Nanobody substitutions against a DUF4325 domain-containing protein

The target was a DUF4325 domain-containing protein from Comamonadaceae.

Target sequence: MVIRLLDHLQHCSTYDDGQIIFEMIAPKVEAGEDVVLSFDGVSAVPSAFVNAALLRLVERVSIDEVRRHLSIVDSTRQINDMIRSRFGFVQAQAGNAA

Starting nanobody, numbered sequentially along the chain: EVQLLESGGGLVQPGGSLRLSCAASGFDIDDSAMSWVRQAPGKGPEWVSGIKNVFGYLYYADSVKGRFTISRDNSKNTLYLQMNSLRAEDTAVYYCARVDYYGGGLTLGYRGQGTLVTVSS

Predicted structure:
Amino acid sequence: MVIRLLDHLQHCSTYDDGQIIFEMIAPKVEAGEDVVLSFDGVSAVPSAFVNAALLRLVERVSIDEVRRHLSIVDSTRQINDMIRSRFGFVQAQAGNAA
Amino acid sequence: EVQLLESGGGLVQPGGSLRLSCAASGFDIDDSAMSWVRQAPGKGPEWVSGIKNVFGYLYYADSVKGRFTISRDNSKNTLYLQMNSLRAEDTAVYYCARVDYYGGGLTLGYRGQGTLVTVSS
Repeated sequence: MVIRLLDHLQHCSTYDDGQIIFEMIAPKVEAGEDVVLSFDGVSAVPSAFVNAALLRLVERVSIDEVRRHLSIVDSTRQINDMIRSRFGFVQAQAGNAA
Repeated sequence: EVQLLESGGGLVQPGGSLRLSCAASGFDIDDSAMSWVRQAPGKGPEWVSGIKNVFGYLYYADSVKGRFTISRDNSKNTLYLQMNSLRAEDTAVYYCARVDYYGGGLTLGYRGQGTLVTVSS
């Protein structure tokens, strides 16, 4: 399943924007289906969007299952770093100290 | 401008090892999904291994699992493929590629000129 975010949203700016994406992808990820999110046309996202759309997936499945089934494409460095930052914080709290 | 340069190929005996390198320029390797693809003489391209953008999840074709390891060094902007326990059927030109989404589908956007690996007695 491939979702271009701007086909479904005017902006990737708010928690409510993220909620829309979460509702589309969470059932697929829970079912073990691969999802590709395209950020084509999006230059940056705030943490509220990432928290709502993506980070909430760890309430449904393990972080390893998110990593396995969710692919991020057409994204900028800011978007990549924002996603890494949000998921890295959760993994450090949930995982063992190395 | 985007460029990928593969190196490290050569002639090796069965059971041997090689490490391939892919030096990237014009983009940061940490910002894209990357793959290794190989093409044996007279055959079509075969996907070998990949690494996802952001999460860094690693993929391998069944034919190479347990023998090959993909990795990257972001400080050198370089992708690697460590190939162990090489077999004659691994003989091919190996390419690294950036995976791009464009025009409504996933594509292998850019690839280098390739590096030849020959596994022969």

All structures and binding effects described here were computed, and none was measured.

1. Carrying K52F+F55L+Y101R, the binder was predicted to bind far more weakly than the starting design. K52 had hydrogen-bonded to target S71 and the backbone of target R67, R68 and L70. F55 had rested against target R67, L70, I72, I83 and F87, and Y101 against target V2, S38, V73 and D74. The variant gave no reliable pose and was dropped. Phenylalanine cannot donate lysine's hydrogen bonds, which offered one plausible cause.

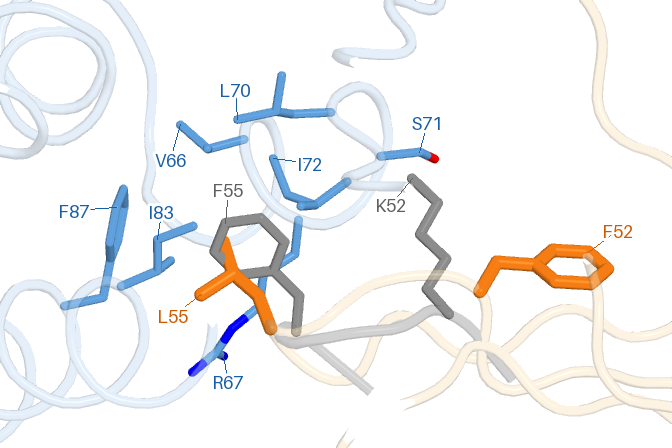
Binder F55L and K52F near target R67, S71 and F87, with old side chains gray, new ones orange and target residues blue. These views use one predicted model apiece and draw its polar contacts as dashes; only those that persist from model to model count as bonds in the text.

2. The pair D28S+K52L fell far short of the starting design in predicted binding and was discarded. Serine removed the charge with which D28 had paired with target R77, and leucine removed the hydrogen-bonding amine of K52. No dependable complex emerged, and the two effects could not be separated.

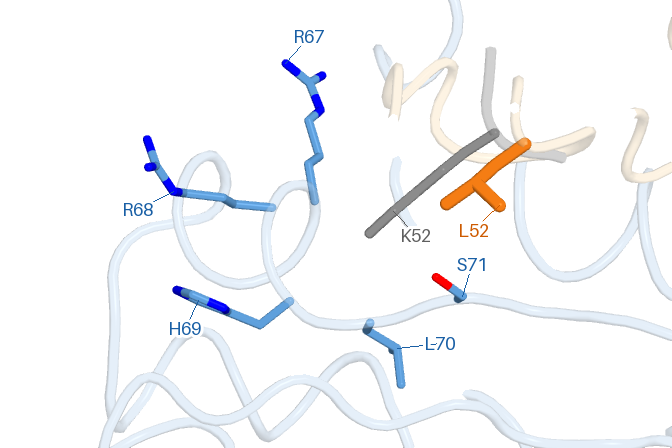
Binder K52L beside target R67, R68, L70 and S71.

3. D31T+Y57I was predicted to be roughly binding-neutral. D31 had formed a salt bridge with target R77 and a hydrogen bond with target N80, whereas threonine lay against target S75 and T76. Isoleucine kept the contact of Y57 with target R67 but lost target R68. Binder D30 picked up a salt bridge to target R77, so a neighboring carboxylate may have compensated. Neither substitution was kept.

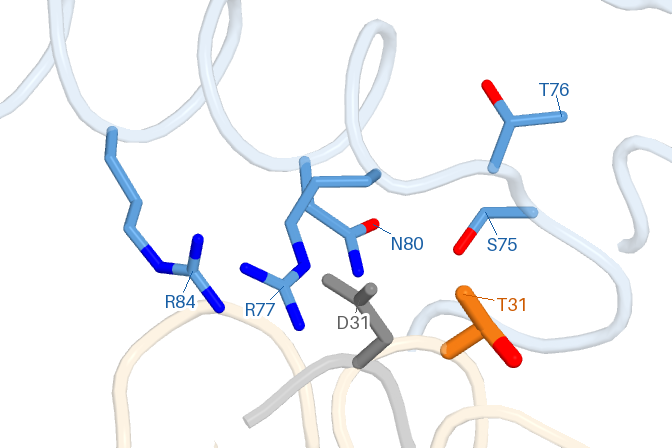
Binder D31T among target S75, T76, R77 and N80.

4. The variant D31H+K52Y was classed as strongly affinity-reducing in the prediction, and the starting design remained in place. Rings replaced both a carboxylate paired with target R77 and the amine that reached the target backbone. Without a trustworthy pose, the loss of these polar interactions was only a likely explanation.

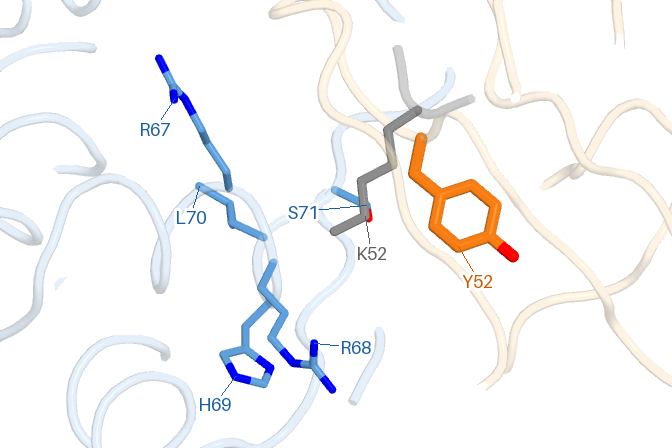
Binder K52Y alongside target R67, R68, L70 and S71.

5. F55E+Y57E was flagged as a large predicted affinity loss and set aside. Both aromatic rings had touched target R67, and Y57 also target R68, so acids might have seemed suitable partners. However, the other target neighbors of F55 were hydrophobic, and burying a charge among them would probably be costly. The variant could not be placed on the target with confidence.

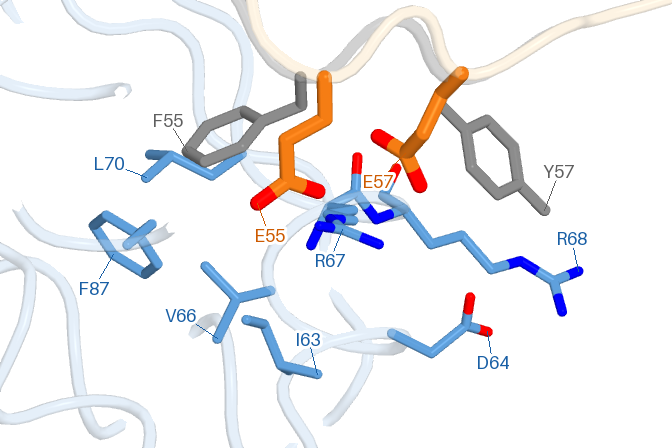
Binder F55E and Y57E laid onto the earlier design's pose, near target R67, R68, L70 and F87.

6. With D28P+Y101F, the binder showed improved predicted binding over the starting design. Proline gave up the salt bridge to target R77 and only grazed it, while binder D30 gained that pairing and packed against target R84. Phenylalanine retained only target V73 among the partners of Y101, and binder N53 exchanged hydrogen bonds to target S75 and N80 for one to target R84. These mixed changes did not clearly explain the gain. The variant became the best design so far.

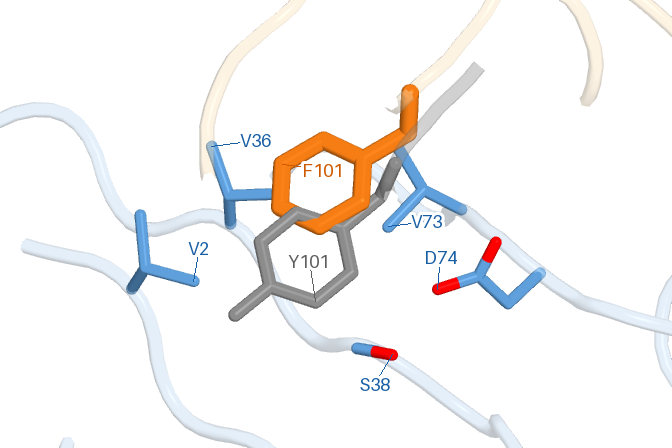
Binder Y101F near target V2, V36, V73 and D74.

7. The set S32Y+F55L+L106F outperformed the best design so far in predicted binding, and all three substitutions were carried forward. L106 had by then only brushed target V73, whereas phenylalanine covered target V36, S71 and V73. L55 lost target I72 and I83 but kept target R67, L70 and F87, adding a backbone hydrogen bond to that arginine. Position 32 made no lasting contact before or after. Fuller coverage of the target's strands by F106 was a plausible, though not isolated, source of the gain. The result also suggested that F55L alone had not caused the loss in variant 1.

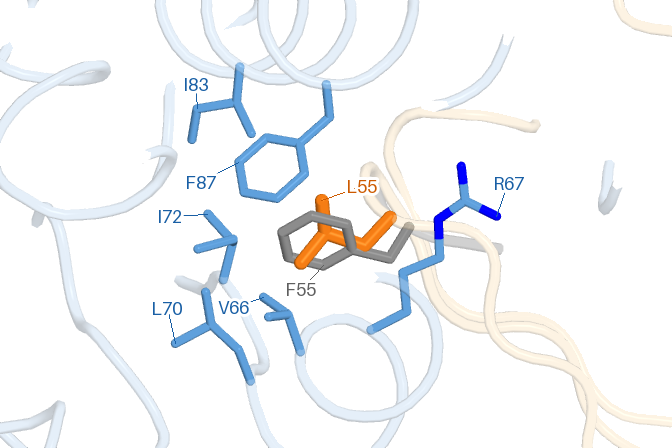
Binder F55L among target R67, L70, I72, I83 and F87.

8. P28D+F101L was a large loss for predicted binding and was not kept. In the best design so far, F101 lay against target V2, V36 and V73; leucine reached only the last of these, and binder F106 also lost target V36. D28 regained its salt bridge to target R77 as binder D30 lost its own. The valine patch appeared to need a broad ring, with hydrophobicity alone insufficient.

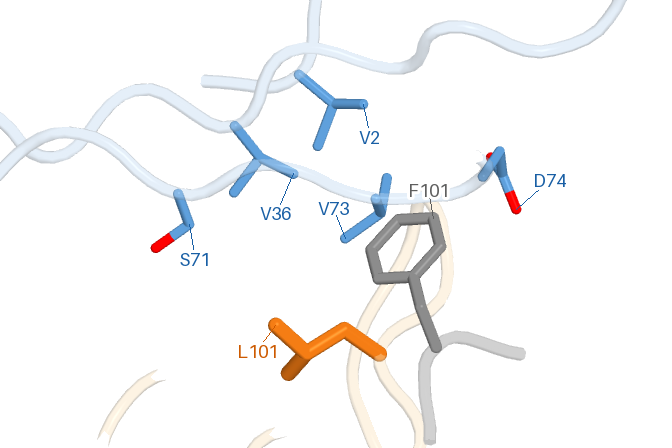
Binder F101L facing target V2, V36 and V73.

9. The variant P28D+Y102R was classed as about neutral for computed affinity and was not adopted. Aspartate traded proline's packing against target R77 for a salt bridge, while neither residue at binder position 102 engaged the target steadily. Unless the two effects cancelled, P28D cost little, which pointed to F101L as the main liability in variant 8.

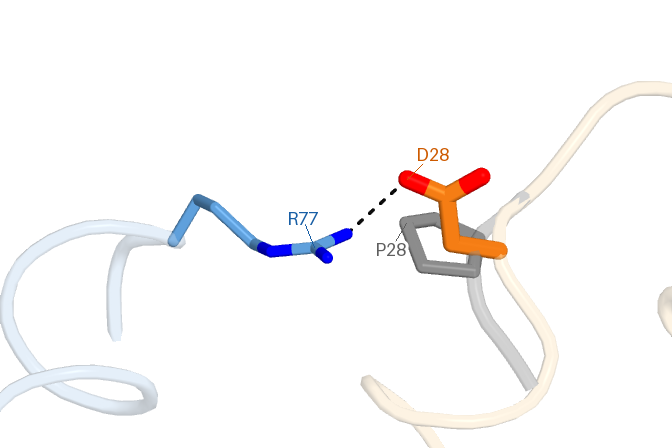
Binder P28D next to target R77.

10. L58T+V99L was flagged as making little difference to predicted affinity, and the best design so far stood. Neither position held a persistent target contact before or after substitution. Binder F106 lost its contact with target V36, apparently at little cost.

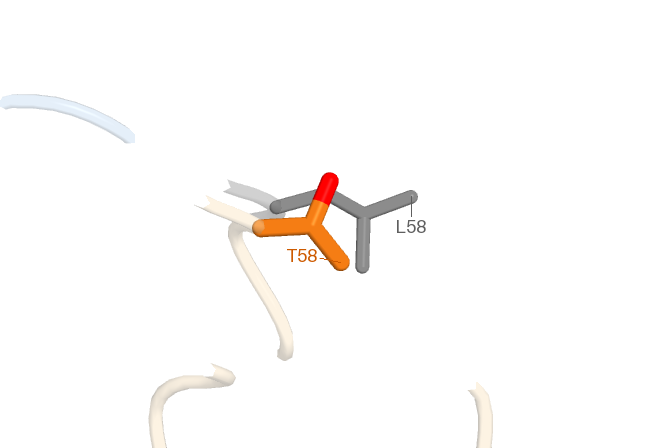
Binder L58T, with no target residue close enough to be drawn.

11. Carrying K52Q+F101V, the binder was severely impaired in predicted binding, and the pair was rejected. Glutamine can donate hydrogen bonds, but it is uncharged and shorter than lysine, and may have failed to reach the target backbone. Valine offered much less surface than F101 to target V2, V36 and V73. No credible pose was available to distinguish these explanations.

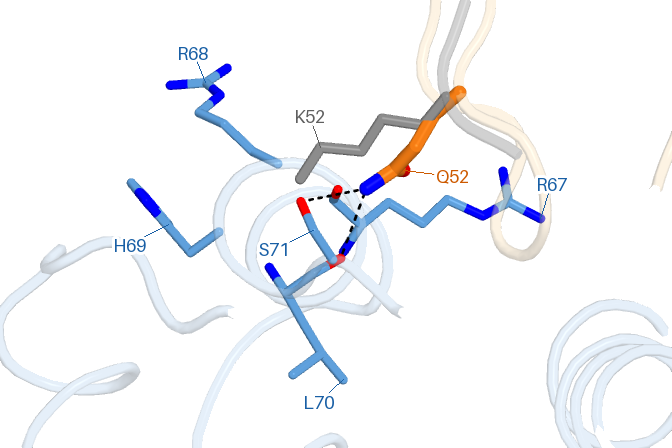
Binder K52Q beside target R67, R68, L70 and S71.

12. The pair D31Q+L55V greatly underperformed the best design so far in modelled binding and was dropped. D31 had formed salt bridges with target R77 and R84 and a hydrogen bond with target N80; glutamine merely skimmed the latter two. Valine kept target R67 and F87 but lost target L70 and the backbone hydrogen bond. The binder shifted, and its P28 left target R77. Lost charge and shorter reach may both have contributed.

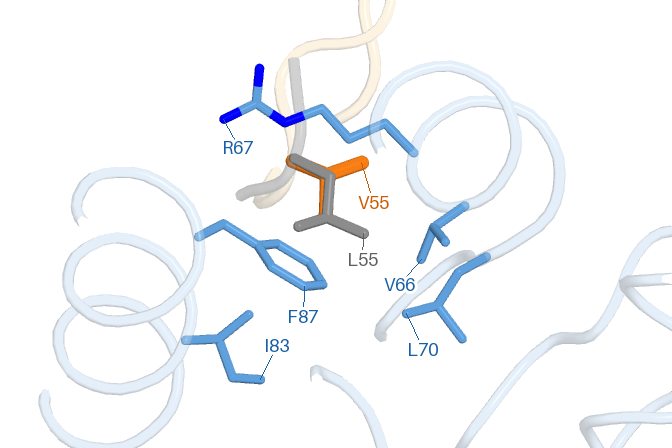
Binder L55V near target R67, L70 and F87.

13. P28D+L55Y+F106H was a heavy loss for predicted binding and went no further. D28 paired with target R77, and tyrosine added packing against target I72 and I83. However, the backbone hydrogen bond at position 55 disappeared, binder V54 lost target I72, and histidine scarcely reached target V36 and V73. Weaker coverage of those valines was a plausible cause, although the tyrosine could also have been unfavorable.

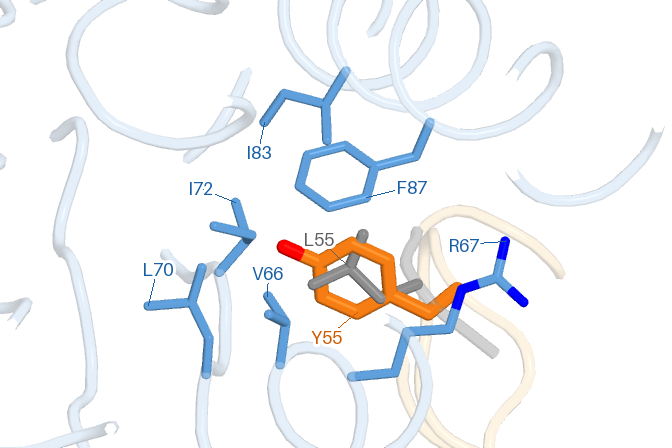
Binder L55Y among target R67, L70, I72, I83 and F87.

14. The variant P28D+F106N was classed as sharply reducing predicted affinity and was discarded. The small, polar asparagine held none of the contacts of F106 with target V36, S71 and V73, while D28 again paired with target R77. Because P28D had been tolerated in variant 9, the loss most likely reflected removal of the hydrophobic ring.

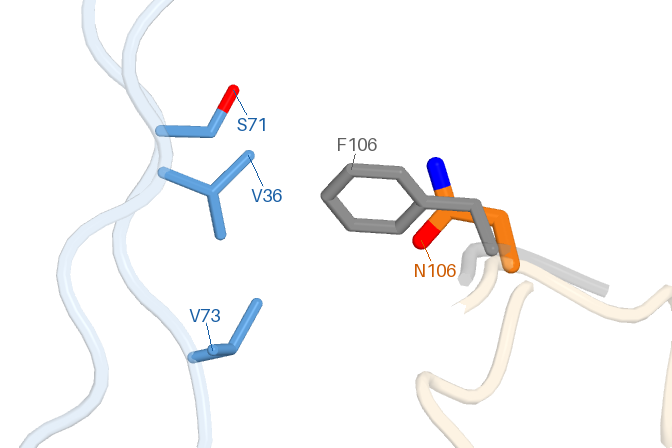
Binder F106N opposite target V36, S71 and V73.

15. D31E+L55H was flagged as a steep drop in expected affinity and was not retained. Glutamate preserved the charge of D31 but lengthened a side chain already fitted to target R77, N80 and R84. Histidine introduced polarity where leucine had met target L70 and F87. Either could have been disruptive, and no reliable complex emerged to show which.

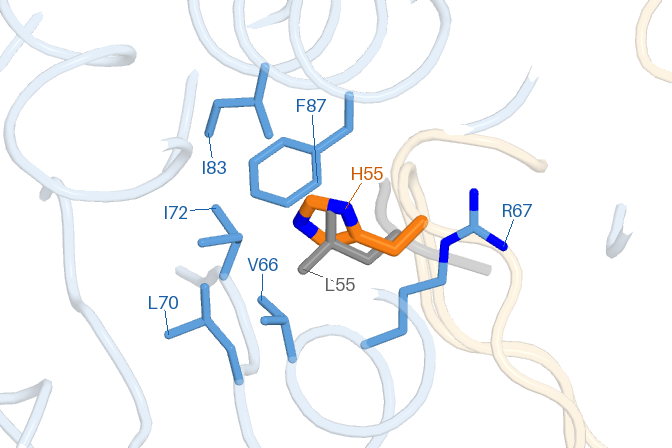
Binder L55H laid onto the earlier design's pose, near target R67, L70, I83 and F87.

16. With N53A+L58P, the binder improved on the best design so far in predicted binding, and both substitutions were kept. Alanine surrendered a hydrogen bond to the backbone of target I72, and position 58 still made no steady contact. Elsewhere, binder G56 gained a backbone hydrogen bond to target R67, binder D31 packed against target N80, and binder L55 exchanged target L70 for I83. Binder Y59 lost a hydrogen bond to the backbone of target R68. The loop may have settled more favorably, perhaps stiffened by proline, but neither substitution was tested alone.

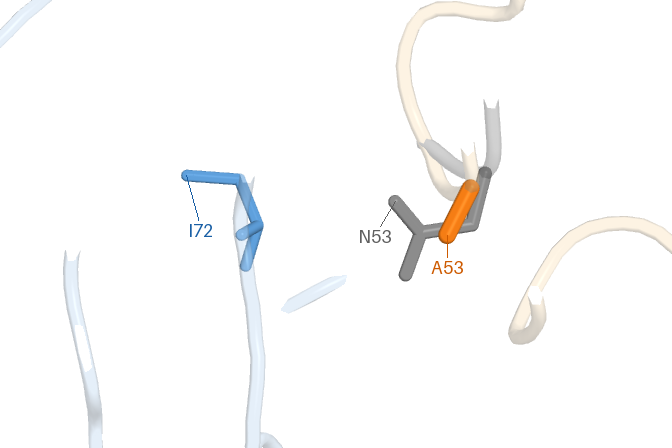
Binder N53A beside target I72.

17. The set D30E+D31E+V54I underperformed the best design so far in predicted binding and was left behind. Both aspartates had formed salt bridges with target R77 and R84. E30 hardly reached target R84, E31 lay near the like charge of target D81, and binder P28 lost target R77. Isoleucine kept the contacts of V54 with target I72, N80 and I83 and added target R84. The longer acids seemed to put the same charges in less useful places.

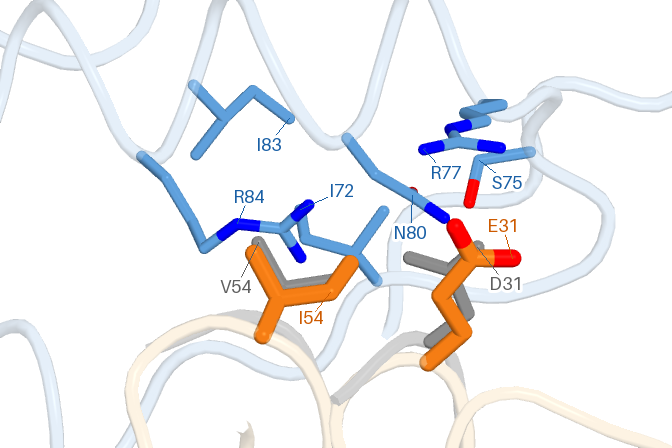
Binder V54I and D31E near target I72, R77, N80, I83 and R84.

18. D30W+Y57E was a large loss for computed binding and was rejected. Tryptophan retained packing and a backbone hydrogen bond with target R84 but could not form the salt bridges of D30. Glutamate stayed against target R67 and R68 and gained a salt bridge to the former. The pose shifted, and the new ion pair apparently did not make up for losing the aspartate, the tyrosine ring, or both.

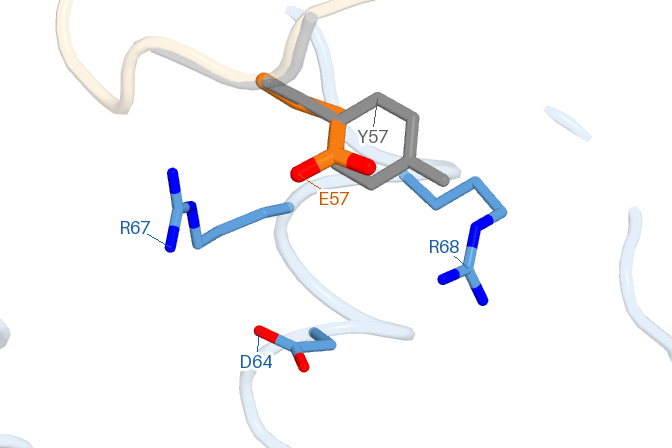
Binder Y57E near target D64, R67 and R68.

The best design overall was variant 16, which carried D28P+S32Y+N53A+F55L+L58P+Y101F+L106F. It was predicted to bind far better than the starting design, and its interface was modelled with confidence.

Final sequence: EVQLLESGGGLVQPGGSLRLSCAASGFPIDDYAMSWVRQAPGKGPEWVSGIKAVLGYPYYADSVKGRFTISRDNSKNTLYLQMNSLRAEDTAVYYCARVDFYGGGFTLGYRGQGTLVTVSS

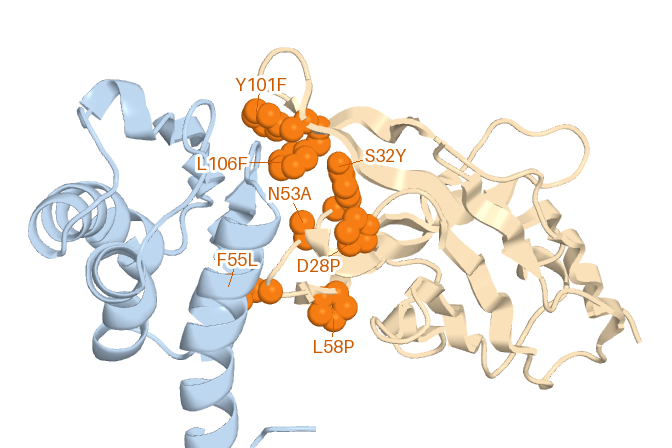
The whole final complex, with the target pale blue, the binder pale orange and side chains that differ from the start as orange spheres.

The predictions favored short acids at binder positions 30 and 31, paired with target R77 and R84, and phenylalanines at 101 and 106, covering the valine patch of target V2, V36 and V73. They also favored lysine at 52, hydrogen-bonded to target S71 and the nearby backbone. Every variant lacking that lysine lost a reliable pose, although each carried other substitutions too. Hydrophobic V54 and L55 in the binder suited the surface around target I72, I83 and F87, while binder G56 hydrogen-bonded to target R67 and binder Y57 lay across target R67 and R68.

The predictions disfavored variants with longer acids at 30 and 31, smaller or more polar residues at 101 and 106, a polar or shortened side chain at 55, or glutamate at 57, although these judgments all rested on combined substitutions. Binder positions 28, 58, 99 and 102 appeared more permissive. Overall, the modelled target favored well-placed charges and broad hydrophobic coverage, and an added salt bridge was no assurance of better predicted binding.